Side-chain chemistry of a nanobody against mouse Fgd5

How can one binder suit a surface where greasy side chains, which favor burial, lie among charged and polar ones that need water or a partner? This is the problem posed by a mostly helical site on mouse FYVE, RhoGEF and PH domain-containing protein 5 (Fgd5). Every structure and binding outcome here is computed rather than measured.

Target sequence: RALVIAQELLSSEKAYVQMLQHLSLDFHGAVLRALENVEQEGREPLAQEELRQGLRELPAICDLHQGILESLEQRLGDCGEGQPQVADIFLAREQEFEHHAAHILQFDRYLGLLAESCLLSPRLATTVREFEQSSQGGGQSMKHRMLRVVQRLFQYQVLLTDYLNNLCPDSAEYDNTQSALTLISKVTDRANES

Starting nanobody: QLQLVETGGGLVKPGGSLRLSCVVSGFTFSRYFMAWVRQAPGKELEWVSSISSGGSYTYYEDSVKGRFTISTDNAKNTLYLQMSSLKPEDTAVYYCARESIYDRTLDEYFDHWGQGTQVTVSS

This is the structural model for those sequences.
Amino acid sequence: RALVIAQELLSSEKAYVQMLQHLSLDFHGAVLRALENVEQEGREPLAQEELRQGLRELPAICDLHQGILESLEQRLGDCGEGQPQVADIFLAREQEFEHHAAHILQFDRYLGLLAESCLLSPRLATTVREFEQSSQGGGQSMKHRMLRVVQRLFQYQVLLTDYLNNLCPDSAEYDNTQSALTLISKVTDRANES
Amino acid sequence: QLQLVETGGGLVKPGGSLRLSCVVSGFTFSRYFMAWVRQAPGKELEWVSSISSGGSYTYYEDSVKGRFTISTDNAKNTLYLQMSSLKPEDTAVYYCARESIYDRTLDEYFDHWGQGTQVTVSS
């Protein structure tokens, strides 16, 4: 049923936001502090500057998804036995979503820059190692953990496709869900072209 | 019934090649990220490679990048890992795994696993 799939969208968004908050508050902050010490010395390798720029988008990405989560909670908290209405949540944030999703899709490149920066900074290497060994990390490499960030866009495609298949084709929510899928597909196709 | 079955492991000399296969059933294969994960003797599980739903994006752990190639054949519901330039440190049990869509905790990345296939790289 469409409501069951909408509830799974909410539950998985909550988990995704928790993951983004750990990255944005703990990892990102520690990495930026390590990079700021290098900047104060007046020399910063190009790889570290590009990494710094990419990481500054992470709090904004976290805020975007927090907004999506809050809207999902409100819509599904108010939904009785009627058909859920969640597709417009994505459509209302089209410009922000496209902007920040493009940065998410470049994470493989940013992880390469992180590795190079760790070679130049033992402090940064220690910070990354400590984060990988934390209880939230479960022993998985930072590269695989950051892949979870990229996976969300494809998870939306799966969830919204299942959702669409359980909506009345004549409903406005069906049309809105098709539009949301088109939006998400444009973002993933744009990353393909890069 | 959801199943993941690996084949293609074996003994190979350093510098050799192997192709691992994982045949899946019980779910729509093309809708999930799939992964290869390995466990060397006495070591923890190590993520090796992932491939996106639909197969358009591939990701590799640094130690295998350039040597291993992950791919899919959606018509056969089969995931592959082409391994080349094999080294003794690649010796492990290799697992096919489905990446979780519904991660309710930050420490569960895979929700289904195969039984594994042994790869041994030895002179």
């Amino acid at each position: 049923r469409a409501l069951v799939i909408a509830q799974e969208l909410l539950s998985s968004e909550k988990a995704y936001v928790q993951m983004l908050q750990h990255l944005s508050l703990d990892f990102h902050g520690a990495v930026l502090r390590a990079l700021e010490n290098v900047e104060q010395e007046g020399r910063e390798p190009l790889a570290q500057e590009e990494l710094r720029q990419g990481l500054r988008e992470l709090p904004a990405i976290c805020d975007l998804h927090q907004g999506i989560l809050e809207s999902l909670e409100q819509r599904l908290g108010d939904c009785g036995e009627g058909q859920p209405q969640v597709a417009d949540i994505f459509l209302a944030r089209e410009q922000e979503f496209e902007h920040h999703a493009a940065h998410i899709l470049q994470f493989d490149r940013y992880l390469g820059l992180l590795a190079e920066s760790c070679l130049l900074s033992p402090r940064l290497a220690t910070t990354v190692r400590e984060f990988e060994q934390s209880s939230q990390g479960g022993g998985q490499s930072m590269k695989h953990r950051m892949l979870r960030v990229v996976q969300r866009l494809f998870q939306y495609q799966v969830l919204l496709t299942d959702y669409l298949n359980n909506l009345c084709p004549d409903s406005a929510e069906y049309d809105n869900t098709q539009s949301a899928l088109t939006l998400i597909s444009k973002v993933t196709d744009r990353a393909n072209e890069s | 019934q959801l199943q993941l079955v690996e084949t293609g492991g074996g003994l190979v000399k350093p510098g050799g090649s192997l192709r691992l296969s994982c045949v899946v059933s019980g779910f729509t294969f093309s809708r999930y990220f799939m992964a290869w994960v390995r466990q060397a003797p006495g070591k923890e599980l190590e993520w090796v490679s992932s491939i996106s739903s639909g197969g358009s994006y591939t990701y590799y752990e640094d130690s295998v990048k350039g040597r291993f190639t992950i791919s899919t054949d959606n018509a056969k519901n089969t995931l592959y890992l082409q391994m080349s330039s094999l080294k003794p440190e690649d010796t492990a049990v290799y697992y096919c795994a489905r990446e979780s869509i519904y991660d309710r905790t930050l420490d569960e990345y895979f929700d289904h696993w195969g039984q594994g296939t042994q790869v041994t790289v030895s002179s």

Each chain is numbered sequentially, and residues belong to the binder unless marked as the target's. Each mutant is compared with the parent, the best design so far.

1. Q: What do I101V and L106F, both in CDR3, do? A: Computed binding goes up, and this becomes the parent. The smaller V101 keeps target Q155 and adds nonpolar contact with target V158 and L159. F106 keeps target M19 but loses target H22. Valine plausibly fits its patch better, though the pair alone cannot establish that.

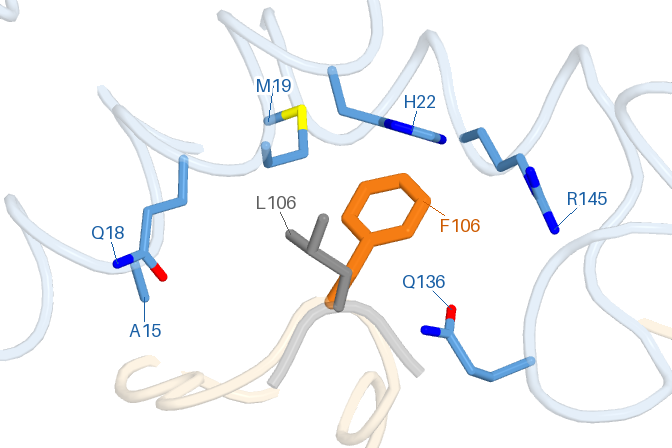
L106F near target Q18, M19 and H22, with the old side chain gray, the new one orange and target residues blue. Dashes in these pictures mark polar contacts in a single prediction; the discussion ignores those that don't recur across predictions.

2. Q: What follows from Y57T in CDR2 and E99I in CDR3? A: Computed binding falls sharply, and no reliable pose emerges. The mutations remove a ring lying against target F154, A191 and N192, and a carboxylate hydrogen-bonded to target H144 and Q151. Either loss could be responsible.

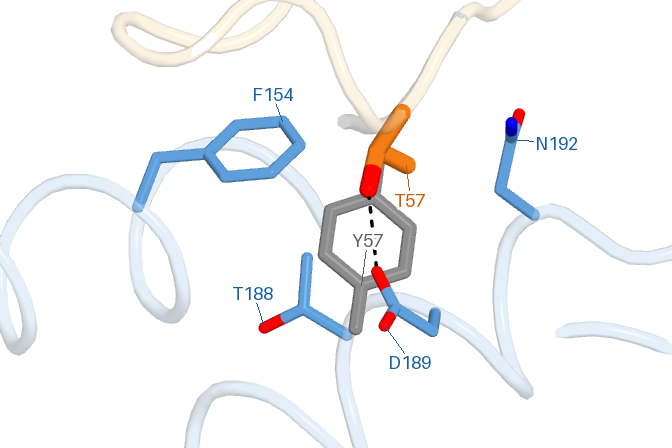
Y57T near target F154 and N192, with the old binder laid onto the new pose.

3. Q: How does CDR2's S50N fare with CDR3's D103T and F110L? A: Computed binding goes far down, leaving the binder's placement uncertain. In the parent, S50 only grazes the target, D103 forms a salt bridge with target R148, and F110 rests on target H144. Losing the charge or the ring may matter, as may enlarging residue 50.

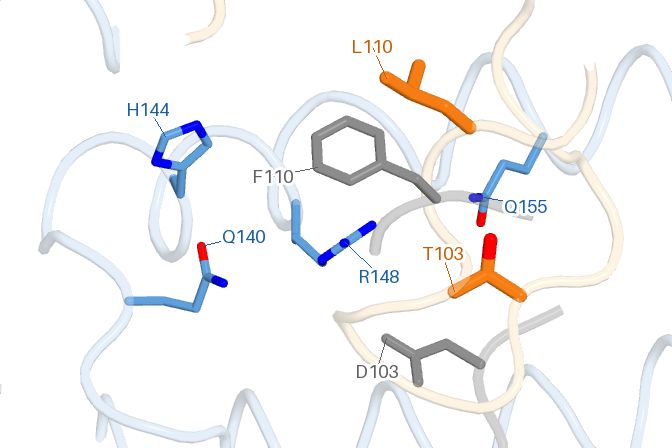
D103T and F110L near target H144 and R148.

4. Q: What about F33W in CDR1 with V101L and F106L in CDR3? A: Computed binding is about unchanged, so the parent stays. W33 covers target L147, Q151 and F154 as phenylalanine does, and L106 retains target M19. L101 exchanges valine's packing for a backbone hydrogen bond to target Q155, so gains and losses may cancel.

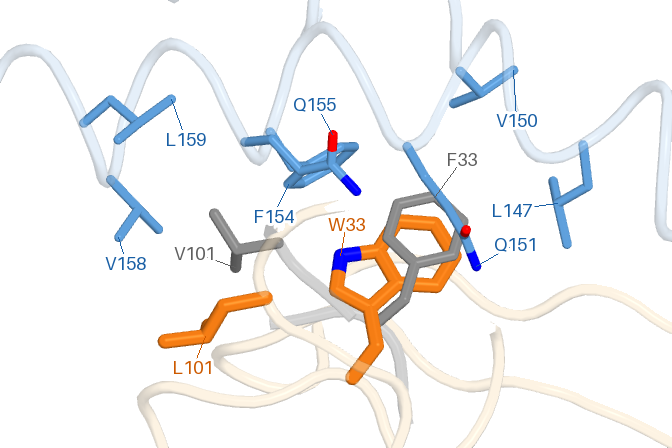
F33W and V101L near target Q151, F154 and Q155.

5. Q: What does V101I do alone? A: Computed binding goes down. Isoleucine touches target Q155 but loses target V158 and L159, and new polar contacts elsewhere do not compensate. This isolates a preference for valine, perhaps because isoleucine's shape sits less comfortably against the helix.

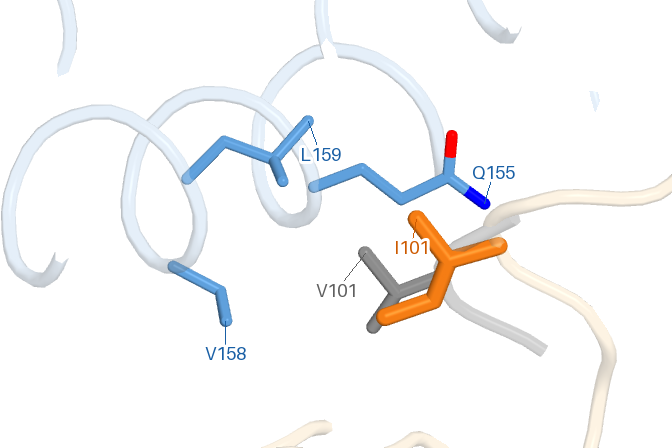
V101I beside target Q155, V158 and L159.

6. Q: What if F33W and F106L come with V101F? A: Computed binding rises, giving a new parent. F101 both covers target Q155, V158 and L159 and makes the backbone bond seen with leucine. W33 meets target Q151 and F154, while L106 meets target M19 and Q136. Only residue 101 differs from mutant 4, so phenylalanine outperforms leucine here, probably through broader packing.

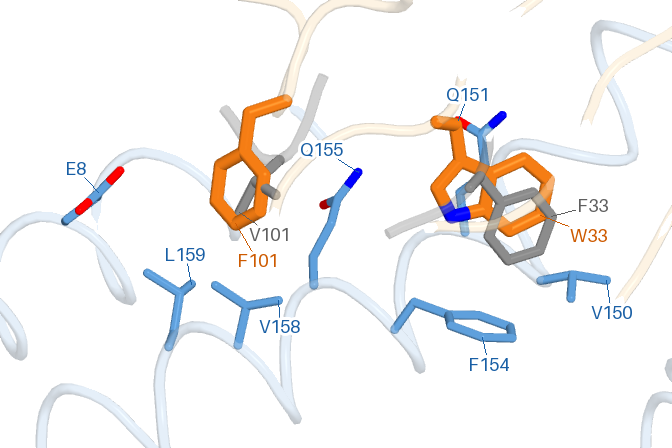
V101F and F33W near target F154, Q155, V158 and L159.

7. Q: How do the CDR3 neighbors F101I and Y102F fare? A: They lower computed binding. Residue 101 loses target L159 and its backbone bond to target Q155. Without its hydroxyl, residue 102 moves from target S12 to target E8 and L159, apparently an inadequate exchange.

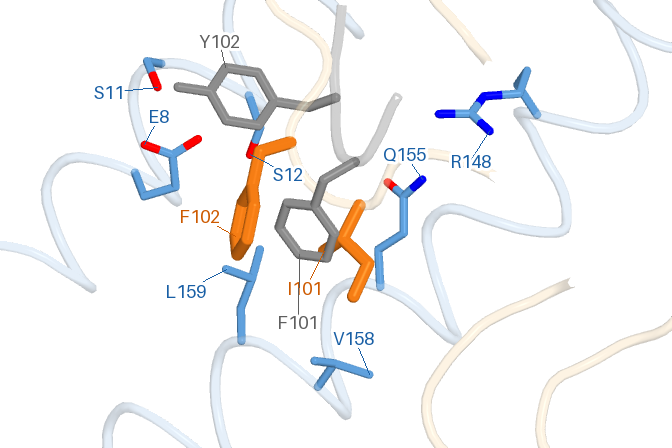
F101I and Y102F near target E8, S12, Q155 and L159.

8. Q: And F101I with R31K in CDR1? A: Computed binding drops, and the pose shifts. R31 bridges to target E8 and D162, whereas lysine, despite its equal charge, merely brushes target V158 and T161. Arginine's broad tip may suit these acids better, but I101 also repeats its losses from mutant 7.

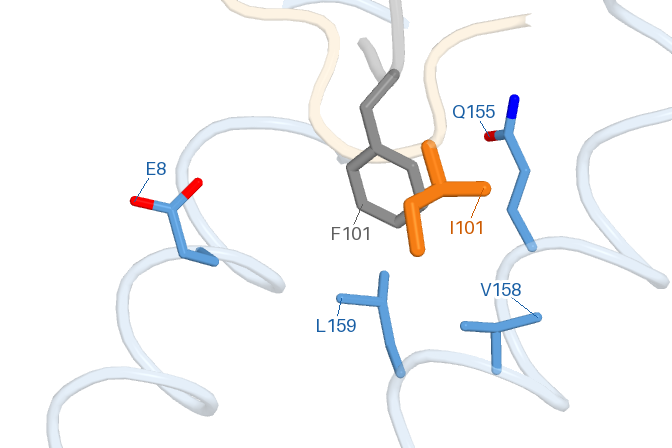
F101I near target Q155, V158 and L159.

9. Q: What comes of T28K in CDR1 plus F101V, D103E, T105S and L106F in CDR3? A: Computed binding edges up, and all five carry forward. E103 preserves the salt bridge to target R148, F106 trades target Q136 for target Q18, and V101 retains target Q155 and V158. Residues 28 and 105 make no lasting contact. Nothing clearly explains the small gain.

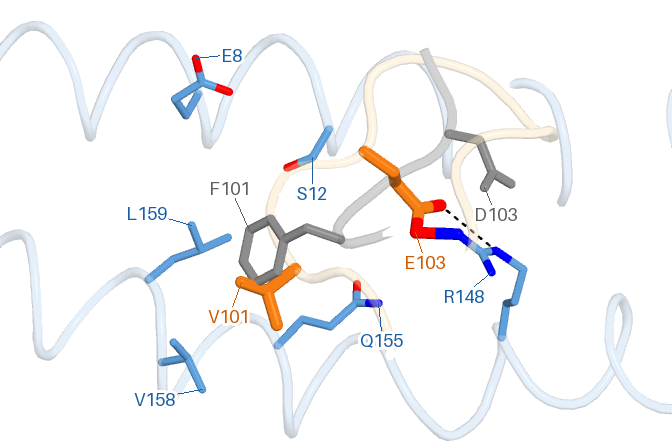
F101V and D103E near target R148, Q155 and V158.

10. Q: What do K28T, Y57H and V101I, one in each CDR, do? A: Computed binding goes down. Residue 28 stays off the target, H57 hydrogen-bonds to target A191, N192 and S194, and I101 adds target L159. These contacts do not explain the decline, although elsewhere W33 loses target L147 and Y59 loses target F107.

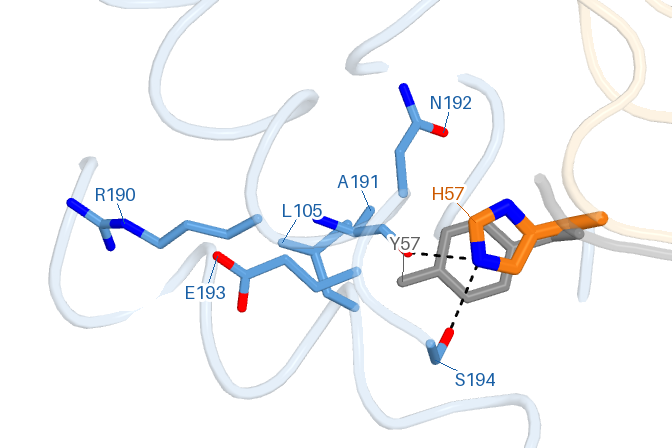
Y57H near target A191, N192 and S194.

11. Q: What happens with K28T, CDR2's S53P, framework K65Y, and CDR3's E103M and F106E? A: Computed binding goes up slightly, making this the parent. P53 settles against target F154, which serine scarcely reaches. M103 replaces a salt bridge with packing against target S12, A15, Y16 and R148, and E106 adds a hydrogen bond to target H22. Y65 gives up both attraction to target D108 and likely repulsion from target K143. Packing may therefore substitute for charge at 103.

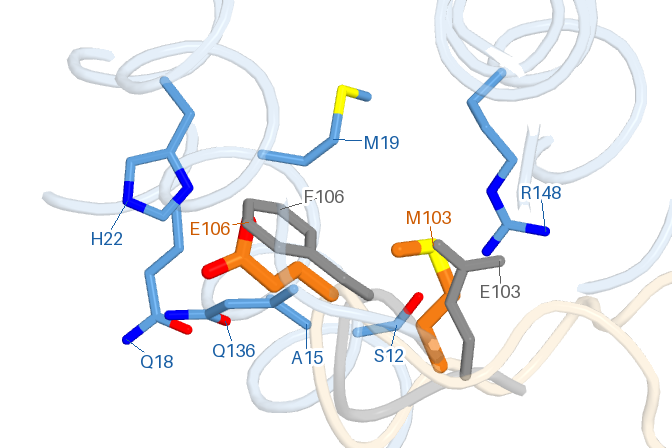
E103M and F106E near target A15, M19, H22 and R148.

12. Q: How does framework Y65K fare with V101I and D107H in CDR3? A: Computed binding declines. K65 regains its mixed electrostatic surroundings, H107 meets target G138, and I101 loses target V158 and a backbone bond to target S12. Mutant 5 makes isoleucine a reasonable suspect.

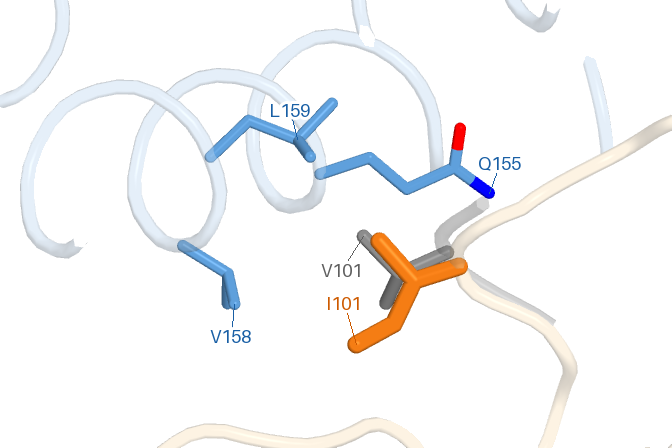
V101I beside target Q155, V158 and L159.

13. Q: What about Y57M in CDR2 with E99Q, M103T and E106Y in CDR3? A: Computed binding holds roughly level, and the parent stays. M57 keeps target F154 without tyrosine's hydrogen bonds, and Q99 still bonds to target Q151. T103 covers less surface than methionine, while Y106 adds target A15 and Q136, possibly offsetting it. Charge at 99 appears dispensable in this combination.

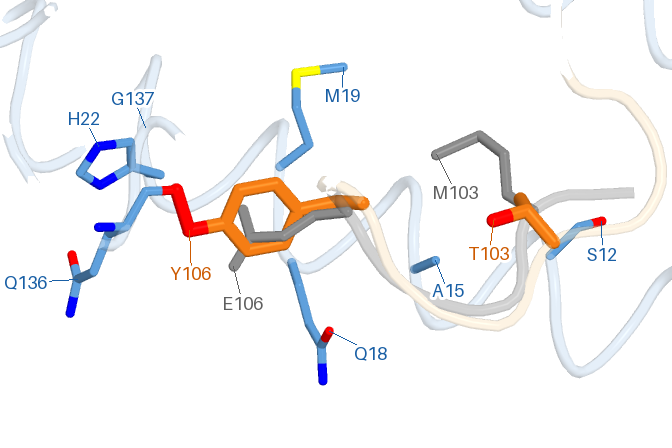
E106Y and M103T near target S12, A15, M19 and Q136.

14. Q: What follows from S56Y and Y59V in CDR2 with E108Y in CDR3? A: Computed binding goes down. The new tyrosines reach target N192 and M19, respectively, but the short V59 loses target F107, and Y57 loses its bonds to the target backbone. Those losses may outweigh the added packing.

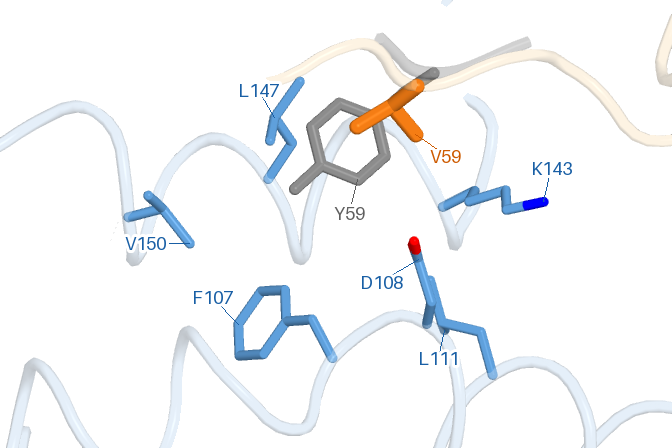
Y59V near target F107, K143 and L147.

15. Q: What do CDR2's G54S and Y57H do alongside CDR3's D107Y? A: Computed binding hardly moves, so none is kept. S54 only skims target N192, and H57 loses tyrosine's contact with target I104 and F154. Y107 engages target loop residues Q136 and G137, which may balance that loss.

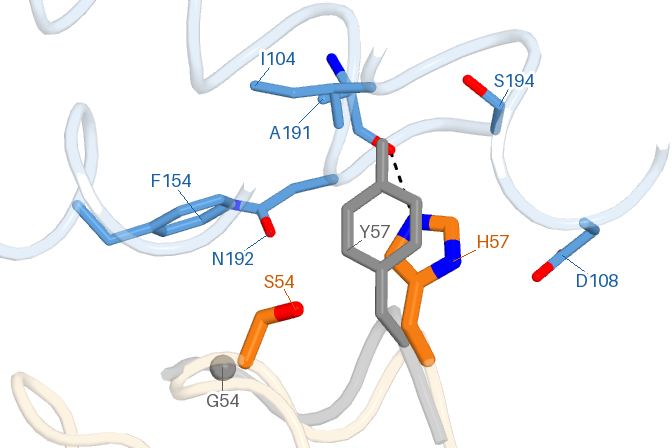
Y57H and G54S near target F154, A191, N192 and S194.

16. Q: What if Y57H and D107Y come with Y65K and E108D? A: A slight rise in computed binding makes this the parent. H57 bonds to the backbone of target N192, while Y107 bonds to that of target S135 and lies along the same loop. D108 loses a backbone bond to target R148, but S100 now bonds to that arginine, perhaps helping. K65 returns near target K143 without its salt bridge. No mutation can take sole credit.

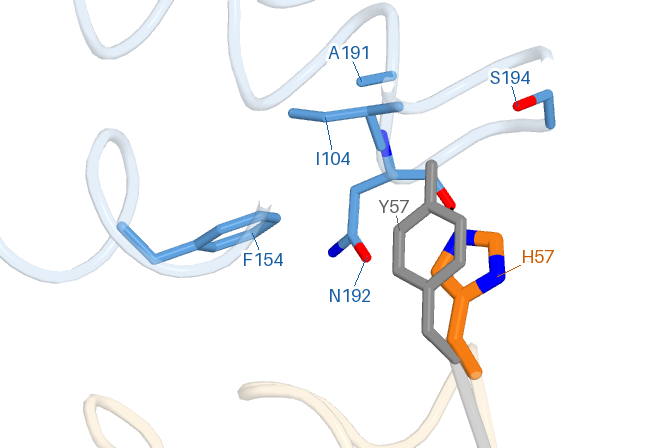
Y57H near target F154, A191 and N192.

17. Q: What does W33S in CDR1 do alone? A: Computed binding falls. Tryptophan spans target L147, Q151 and F154, whereas serine hardly reaches the glutamine. S100 also loses its bonds to target R148. A large ring seems useful for covering this largely nonpolar patch.

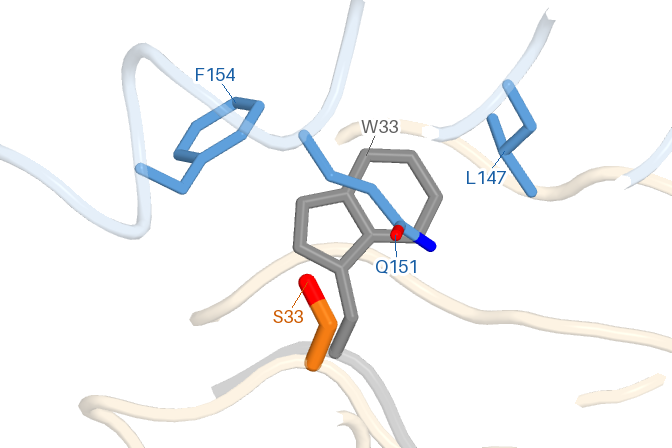
W33S beside target L147, Q151 and F154.

18. Q: How do S105T and D108E in CDR3 fare? A: Computed binding stays about the same, and the parent stands. Before and after, residue 105 only brushes target A15 and residue 108 target R148, so an extra carbon probably has little to act on.

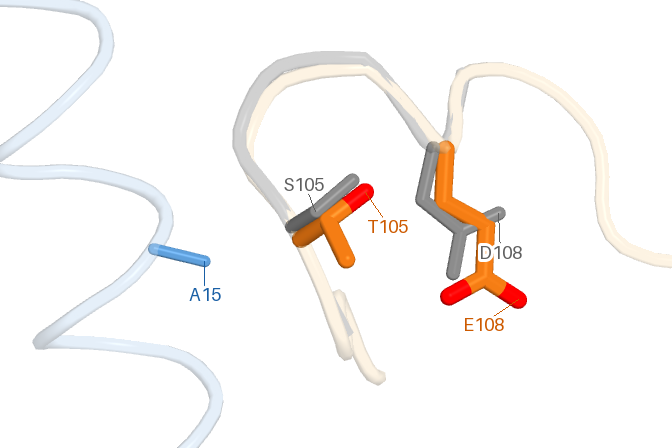
D108E and S105T with target A15.

The best design overall is mutant 16, with a confidently predicted interface and computed binding far above the start. It carries F33W, S53P, Y57H, I101V, D103M, T105S, L106E, D107Y and E108D.

Final sequence: QLQLVETGGGLVKPGGSLRLSCVVSGFTFSRYWMAWVRQAPGKELEWVSSISPGGSHTYYEDSVKGRFTISTDNAKNTLYLQMSSLKPEDTAVYYCARESVYMRSEYDYFDHWGQGTQVTVSS

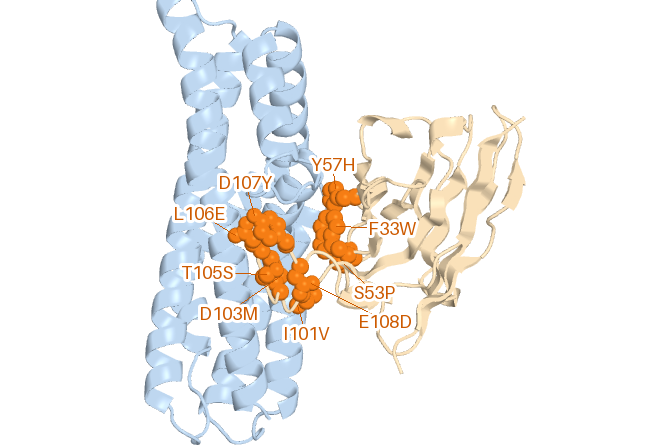
The final complex, with the target pale blue, the binder pale orange and side chains that differ from the start as orange spheres.

The predictions favor an aromatic residue at 33 over target L147, Q151 and F154, and valine or phenylalanine at 101 against target Q155, V158 and L159. These positions have the most direct evidence. Combined mutations also suggest keeping R31, Y59 against target F107 and L147, F110 against target H144, and a hydrogen-bonding residue at 99 for target Q151.

Around that core, the predictions accommodate tyrosine, histidine or methionine at 57. They mildly favor combinations containing P53 against target F154, M103 against target A15 and Y16, E106 bonded to target H22, and Y107 along the loop at target Q136. They disfavor serine at 33, isoleucine at 101 and, most strongly, the combinations that remove a ring and a polar anchor together, at 57 and 99 or at 110 and 103.